Design review of a nanobody against a bacterial MSMEG_0570 family protein

The target is a bacterial nitrogen starvation response protein of the MSMEG_0570 family.

Target sequence: MPETNFQIQWPDGDQELCYSPSLVVKKYFNADQDYSLSEFVALSRTALQDGSDRVKAQFGFPCSKALGQLKIIEDKAKKYSNLSDPKVRLLKFIDVQPTE

Starting nanobody, numbered sequentially along the chain: QVQLVESGGGLVQAGASLRLSCAASGSIFSYRNYTIGWYRQAPGKQRELVAAIIVSSGYINYADSVKGRFTISRDRAKNMVYLQMNSLKPEDTAVYYCNFEKEDPYEYHDSWGQGTQVTVSS

Predicted starting complex, target first:
Amino acid sequence: MPETNFQIQWPDGDQELCYSPSLVVKKYFNADQDYSLSEFVALSRTALQDGSDRVKAQFGFPCSKALGQLKIIEDKAKKYSNLSDPKVRLLKFIDVQPTE
Amino acid sequence: QVQLVESGGGLVQAGASLRLSCAASGSIFSYRNYTIGWYRQAPGKQRELVAAIIVSSGYINYADSVKGRFTISRDRAKNMVYLQMNSLKPEDTAVYYCNFEKEDPYEYHDSWGQGTQVTVSS
Repeated sequence: MPETNFQIQWPDGDQELCYSPSLVVKKYFNADQDYSLSEFVALSRTALQDGSDRVKAQFGFPCSKALGQLKIIEDKAKKYSNLSDPKVRLLKFIDVQPTE
Repeated sequence: QVQLVESGGGLVQAGASLRLSCAASGSIFSYRNYTIGWYRQAPGKQRELVAAIIVSSGYINYADSVKGRFTISRDRAKNMVYLQMNSLKPEDTAVYYCNFEKEDPYEYHDSWGQGTQVTVSS
């Protein structure tokens, strides 16, 4: 299953490289686009849960790395919950090149 | 082995509507976990997502630039996917591609049509 990463910028300018176990995340987000904090968290939850479910279908277990990434996003989002109209920018996807 | 053929493009005036069609040569709608959608590419630009149906979650994604103007839909009986494009603008000028993507435990399928040209004059 192809993996990818998505690079984001939090409302305070902090950047983070987020993991996805599936290319399906590219269907939930558009690169170079701002999202409200609440929308970003909701889409991240849906996309990373979708990716974990796809791993579970293949391997019999959820993807702990995907669910860990979701937890990091949810926890870090709390940091910005008091801002007026906080935005998260999806900067780009960085694909993991297959070795073969 | 899915083949996709787009149609319905053309030259129109700003403000007009077009409906793009994508005919699939396989039973793509028999799969439970796939994405089907439309991308576009203008000269000198990278291909961008316009609209996608993500069957696994039921989410339908639209690019910000087309929200409220474009609608993606599908007809399982006819094995067709549509993009209704209303209130067209010159910046919508591009080649539009139909895309089917299926990810399963042992293989990845990513099928693209040949594209259909949409040109919107001012």

All structures and changes in binding described here are computed, and none is confirmed by measurement.

1. Given arginine in place of Asn99 in CDR3, the model expects weaker binding than for the starting design, which remains the incumbent. Asn99 hydrogen-bonds to Lys27, on a target helix, whereas the variant cannot be placed reliably. A long, positive side chain probably suits the space beside that lysine poorly.

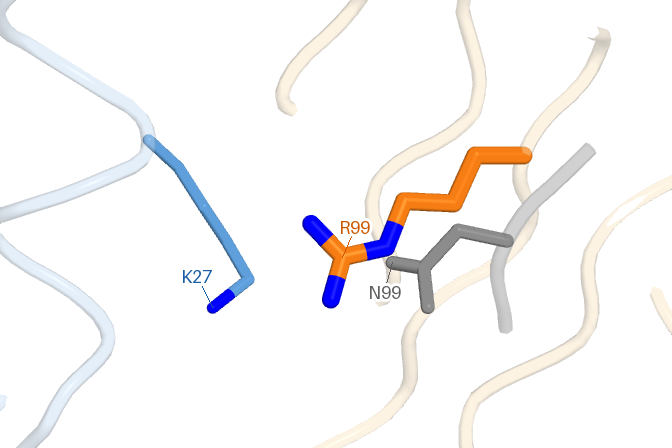
Arginine in place of Asn99 near target Lys27, with the old side chain gray, the new one orange and target residues blue. Here and below, any dashes link polar atoms that lie close in one sampled model; some don't hold up in repeat predictions, and the text doesn't count them.

2. Lysine in place of Glu103 in CDR3, set against the incumbent, gives the incumbent a large predicted advantage. Glu103 forms a salt bridge with target Arg54, hydrogen-bonds to Ser22 and rests against Met1. The variant has no dependable pose, but reversing the charge would plausibly turn attraction to Arg54 into repulsion.

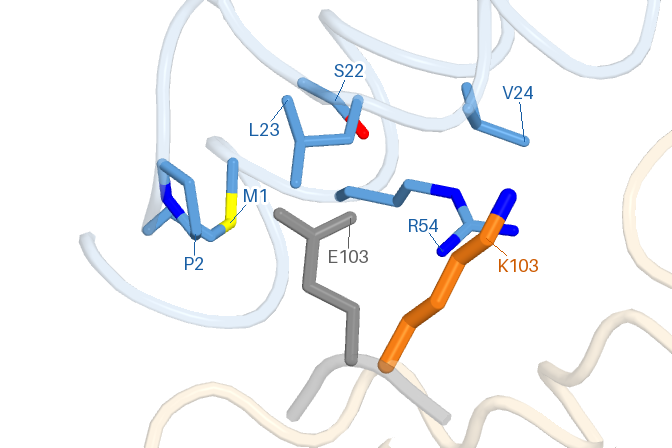
Lysine in place of Glu103, overlaid on the earlier pose near target Met1, Ser22 and Arg54.

3. With lysine in place of Thr35 in CDR1 and threonine in place of Pro105 in CDR3, predicted binding falls far below the incumbent's. Thr35 lies against target Lys27, while Pro105 touches Gln58 and hydrogen-bonds to it through the backbone. The new pose is uncertain. Adjacent lysines may repel, and losing proline may loosen the loop, but the effects cannot be separated.

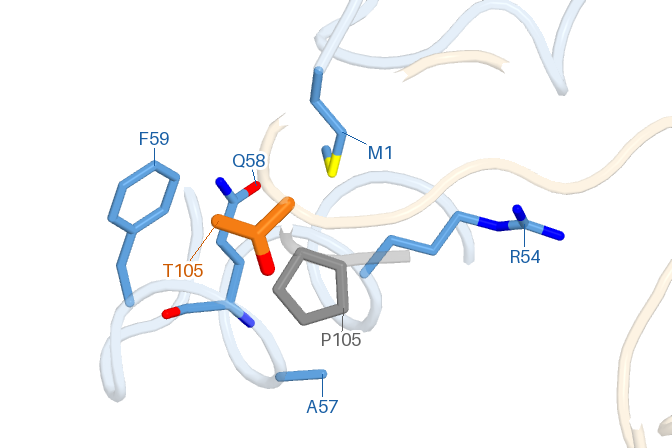
Threonine in place of Pro105, overlaid on the earlier pose near target Arg54, Ala57 and Gln58.

4. The variant with threonine in place of Ile54 and arginine in place of Asn61, both in CDR2, is predicted to lose affinity. Ile54 sits against target Lys27 and Tyr28, and Asn61 hydrogen-bonds to the Lys27 backbone. No reliable pose emerges. Threonine offers less nonpolar surface, and arginine may be too long for the backbone bond.

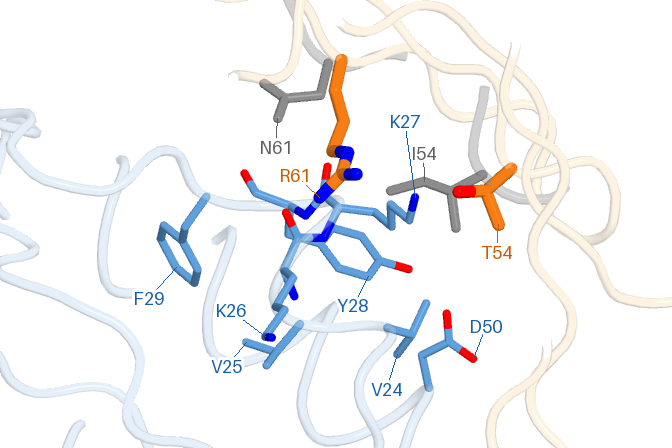
Threonine in place of Ile54 and arginine in place of Asn61, overlaid on the earlier pose near target Lys27 and Tyr28.

5. With glutamate in place of Thr35 and glutamine in place of Ser57 in CDR2, the binder is expected to bind far more weakly than the incumbent. Ser57 both touches and hydrogen-bonds to target Tyr28. Glutamate might seem a natural partner for Lys27, but both new side chains are longer and may crowd the interface. Without a settled pose, this remains an inference.

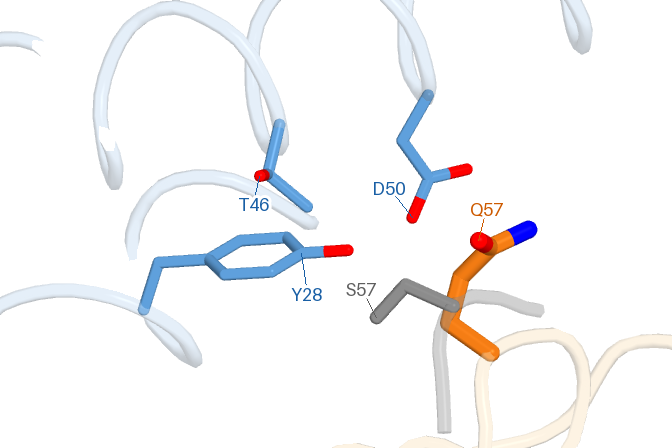
Glutamine in place of Ser57, overlaid on the earlier pose near target Tyr28, Thr46 and Asp50.

6. Once asparagine is in place of Ser57 and methionine in place of Tyr59 in CDR2, the modelled grip is looser than the incumbent's. The Tyr59 ring lies against target Tyr28 and Leu43, and the variant's own contacts are uncertain. Flexible methionine may cover this hydrophobic patch less well, or asparagine may disturb the neighbouring bond to Tyr28.

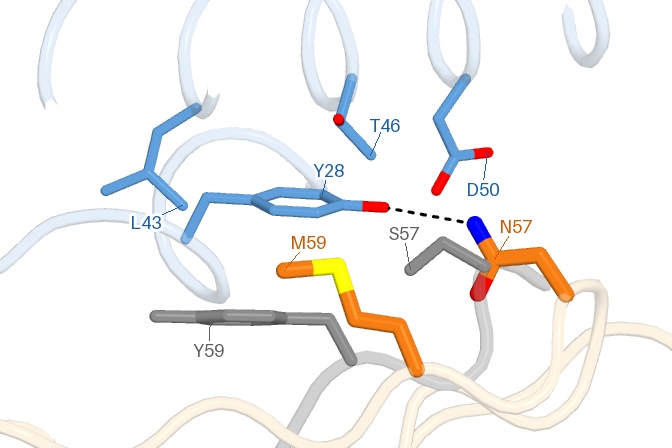
Asparagine in place of Ser57 and methionine in place of Tyr59, near target Tyr28 and Leu43.

7. Given tyrosine in place of Asn61, the model expects greatly diminished binding. The variant has no trustworthy pose. This substitution stands alone, so position 61 matters in itself, probably because a bulky ring cannot reproduce the small amide's hydrogen bond to the backbone of target Lys27.

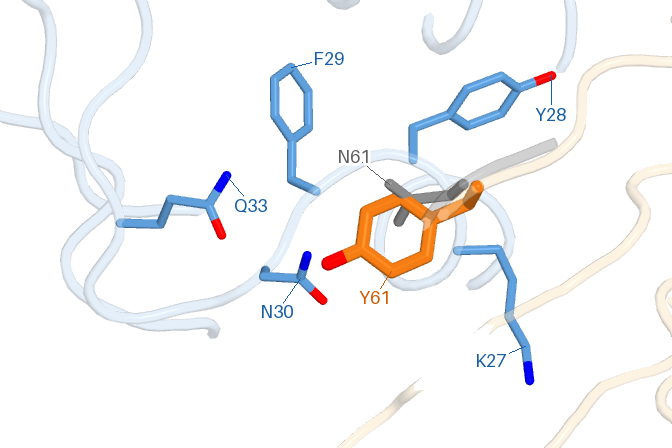
Tyrosine in place of Asn61, overlaid on the earlier pose near target Lys27, Tyr28 and Asn30.

8. Tyrosine in place of Asn33 in CDR1, compared with the incumbent, gives the variant the predicted advantage. Asn33 has no lasting contact, whereas Tyr33 lies against target Arg54, whose long side chain and flat charged tip can suit an aromatic ring. Binder Asn61 and the Tyr62 backbone also gain hydrogen bonds to target Asn30, while Asn99 loses its bond to Lys27. This variant becomes the incumbent.

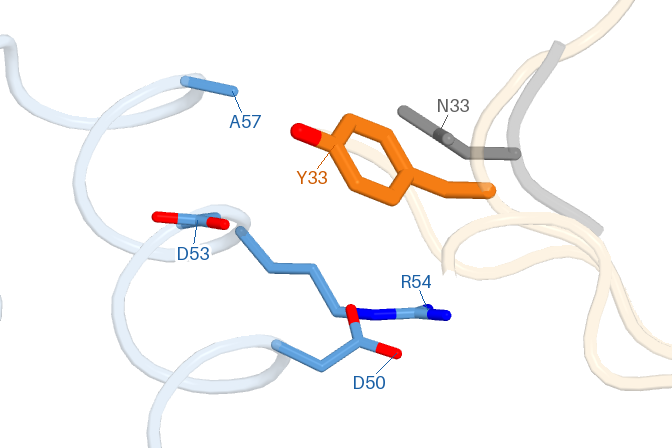
Tyrosine in place of Asn33, near target Asp53, Arg54 and Ala57.

9. Threonine in place of Asn61 puts predicted binding far below the incumbent's. Asn61 now hydrogen-bonds to both target Asn30 and the Lys27 backbone, and the variant cannot be positioned with confidence. Threonine is also small and polar, so the site seems to need the reach and geometry of the amide.

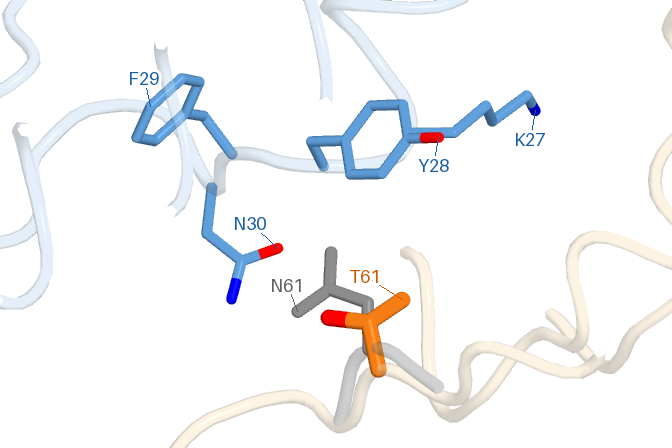
Threonine in place of Asn61, overlaid on the earlier pose near target Lys27 and Asn30.

10. The variant with aspartate in place of Tyr33 and serine in place of Asn61 is predicted to lose much of its affinity. Its pose is unresolved. Aspartate removes the ring from target Arg54 and brings a negative charge near Asp50 and Asp53. Serine, like threonine, may be too short to link Lys27 and Asn30. Either could account for the loss.

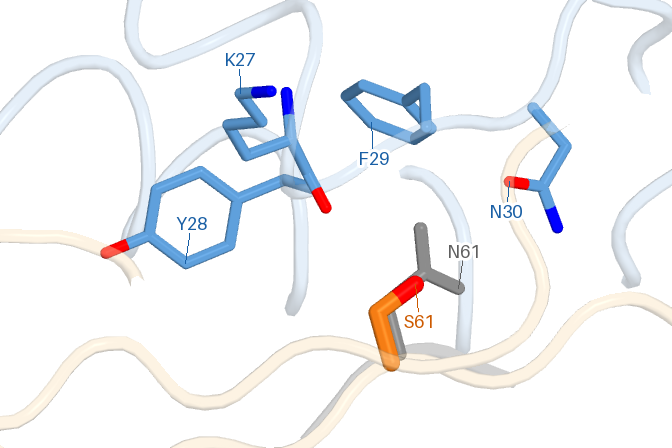
Serine in place of Asn61, overlaid on the earlier pose near target Lys27 and Asn30.

11. With aspartate in place of Ser57 and aspartate in place of Glu103, the binder is expected to bind much more weakly than the incumbent. No reliable pose is found. Asp103 keeps the charge but may fall short of target Ser22 and Arg54. Asp57 replaces the hydroxyl that bonds to Tyr28 with a charge near target Asp50, which could also hurt.

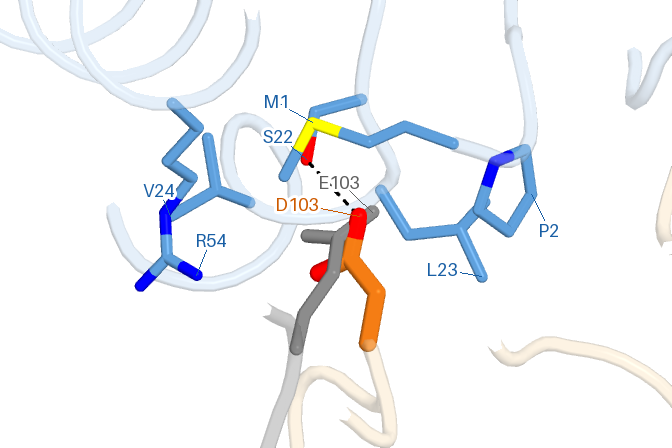
Aspartate in place of Glu103, near target Met1, Ser22 and Arg54.

12. Once leucine is in place of Ser57 and leucine in place of Glu103, the modelled grip is far looser than the incumbent's. The new contacts are uncertain, but leucine side chains can supply neither the hydrogen bonds to target Tyr28 and Ser22 nor the salt bridge to Arg54. Added hydrophobic surface does not appear to compensate.

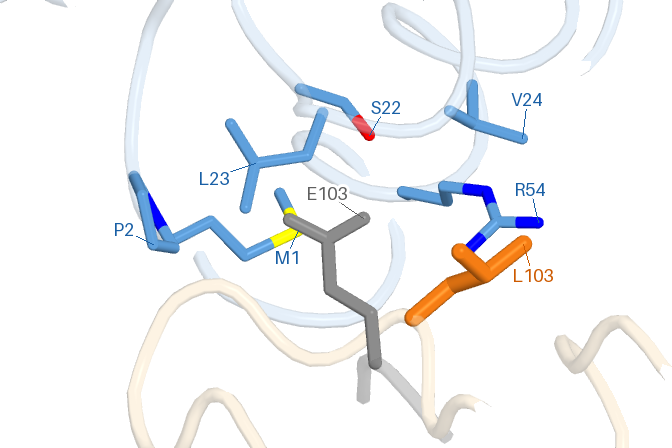
Leucine in place of Glu103, overlaid on the earlier pose near target Ser22, Leu23 and Arg54.

13. Given glycine in place of Tyr33 and phenylalanine in place of Tyr59, the model expects improved binding. Gly33 trades ring contact with target Arg54 for a backbone hydrogen bond, and Phe59 stays against Tyr28 and Leu43. In the binder's framework, Leu49 gains contact with Lys27 and a backbone bond to Asn30, and Asp64 gains a backbone bond to target Gln33. Binder Tyr62 loses its bond to Asn30. Neither substitution can be credited alone, and both pass into the new incumbent.

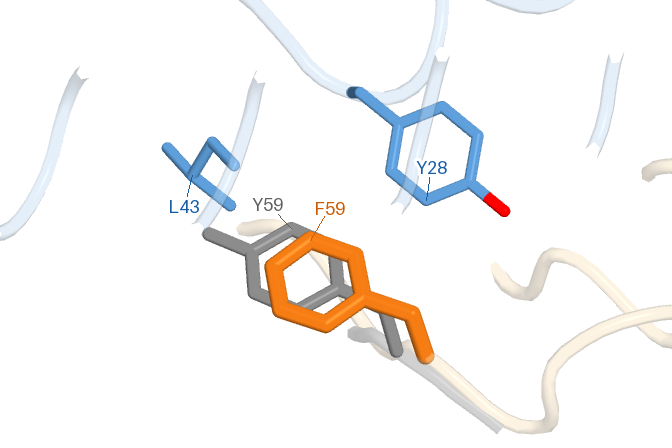
Phenylalanine in place of Tyr59, near target Tyr28 and Leu43.

14. Isoleucine in place of Phe59 with tyrosine in place of Glu103 leaves the incumbent with a large predicted advantage. The variant has no dependable pose. Branched isoleucine may fit target Tyr28 and Leu43 less well than a flat ring, while tyrosine gives up the salt bridge to Arg54.

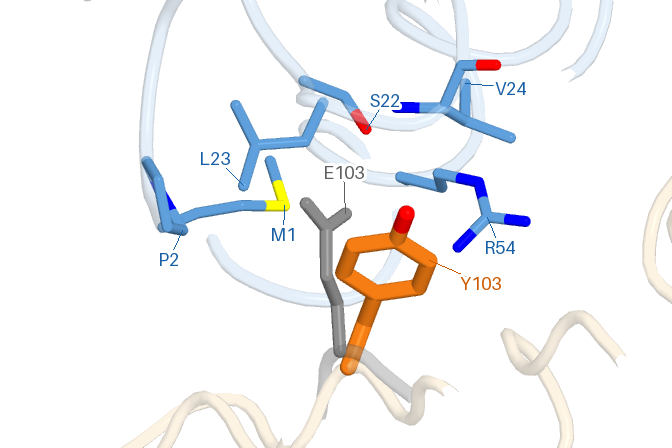
Tyrosine in place of Glu103, overlaid on the earlier pose near target Met1, Ser22 and Arg54.

15. Aspartate in place of Ser57 with threonine in place of Pro105 puts predicted binding far below the incumbent's. The pose is again uncertain. The serine's bond to target Tyr28 and the proline's fit against Gln58 are both at stake. Each substitution has appeared in an earlier weakened pair, but neither is isolated.

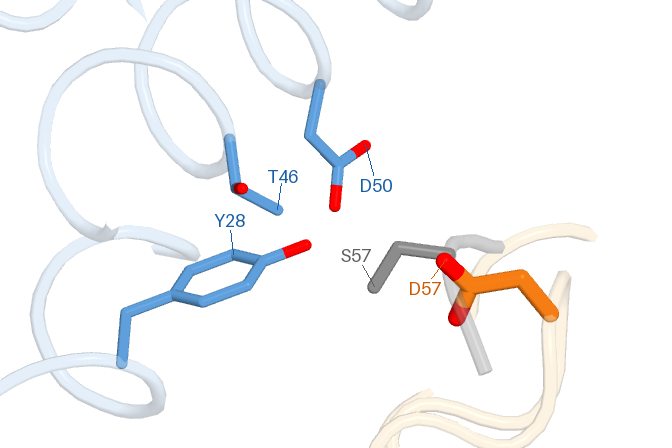
Aspartate in place of Ser57, overlaid on the earlier pose near target Tyr28, Thr46 and Asp50.

16. The variant with alanine in place of Thr35 and tyrosine in place of Phe59 is predicted to lose affinity. Ala35 still touches target Lys27, and Tyr59 still meets Tyr28 and Leu43, but binder Ser56 loses its hydrogen bond to Arg54. The contacts at the substituted positions do not explain the decline.

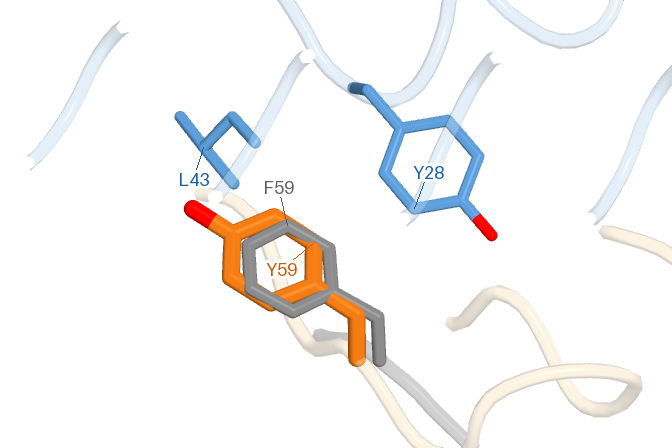
Tyrosine in place of Phe59, near target Tyr28 and Leu43.

17. With tyrosine in place of Phe59 and aspartate in place of Glu101 in CDR3, the binder is expected to bind more weakly than the incumbent. Tyr59 keeps the same partners, and Asp101 retains the salt bridge to target Lys27 but no longer lies along that side chain. The Leu49 and Asp64 contacts gained in variant 13 disappear. Both returns to Tyr59 accompany a decline, which suggests a preference for phenylalanine without proving it.

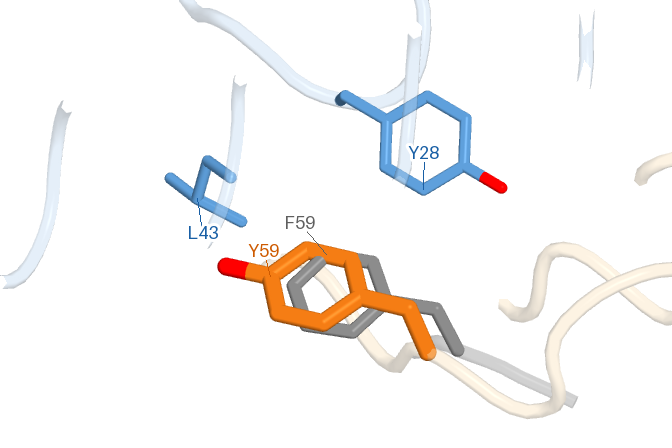
Tyrosine in place of Phe59, beside target Tyr28 and Leu43.

18. Once tyrosine is in place of Gly33 and glutamate in place of Val55 in CDR2, the modelled grip is far tighter than the incumbent's. Tyr33 exchanges the backbone bond to target Arg54 for contact with both Arg54 and Ala57. Neither Val55 nor Glu55 touches the target consistently. The ring echoes variant 8, but glutamate could contribute through longer-range charge or loop shape, so the gain belongs to the pair. Both are kept.

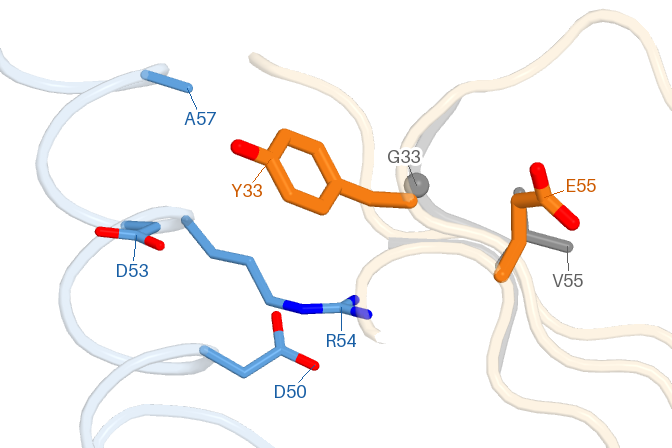
Tyrosine in place of Gly33 and glutamate in place of Val55, near target Asp53, Arg54 and Ala57.

Variant 18 is the best design overall. It differs from the start by Tyr33, Glu55 and Phe59, has a confidently modelled interface and is predicted to bind far more strongly.

Final sequence: QVQLVESGGGLVQAGASLRLSCAASGSIFSYRYYTIGWYRQAPGKQRELVAAIIESSGFINYADSVKGRFTISRDRAKNMVYLQMNSLKPEDTAVYYCNFEKEDPYEYHDSWGQGTQVTVSS

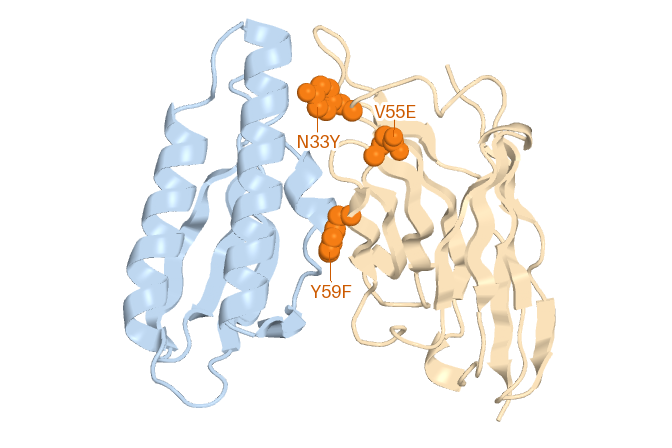
The whole final complex, with the target pale blue, the binder pale orange and side chains that differ from the start as orange spheres.

The predictions favor a binder that surrounds target Lys27 and Tyr28. Binder Thr35, Leu49 and Ile54 lie against the lysine, Tyr39 and Asn99 hydrogen-bond to it, and Glu101 pairs with its charge. Position 61 calls for asparagine, which links the Lys27 backbone and Asn30, while Asp64 holds target Gln33 nearby. Around Tyr28, the favored arrangement is a small serine at 57 and an aromatic ring, probably phenylalanine, at 59, although both positions change only in paired substitutions.

Around target Arg54, the predictions favor glutamate at 103, serine at 56 and tyrosine at 33, with Pro105 against neighbouring Gln58. Glu55 is worth keeping alongside Tyr33, though its role is unexplained. The clearest things to avoid are positive charge at 99 or 103 and larger or smaller replacements for Asn61. Paired substitutions also argue, less firmly, against shortening Glu101 or Glu103, enlarging Ser57, placing long charged side chains at 35 and removing the ring at 59.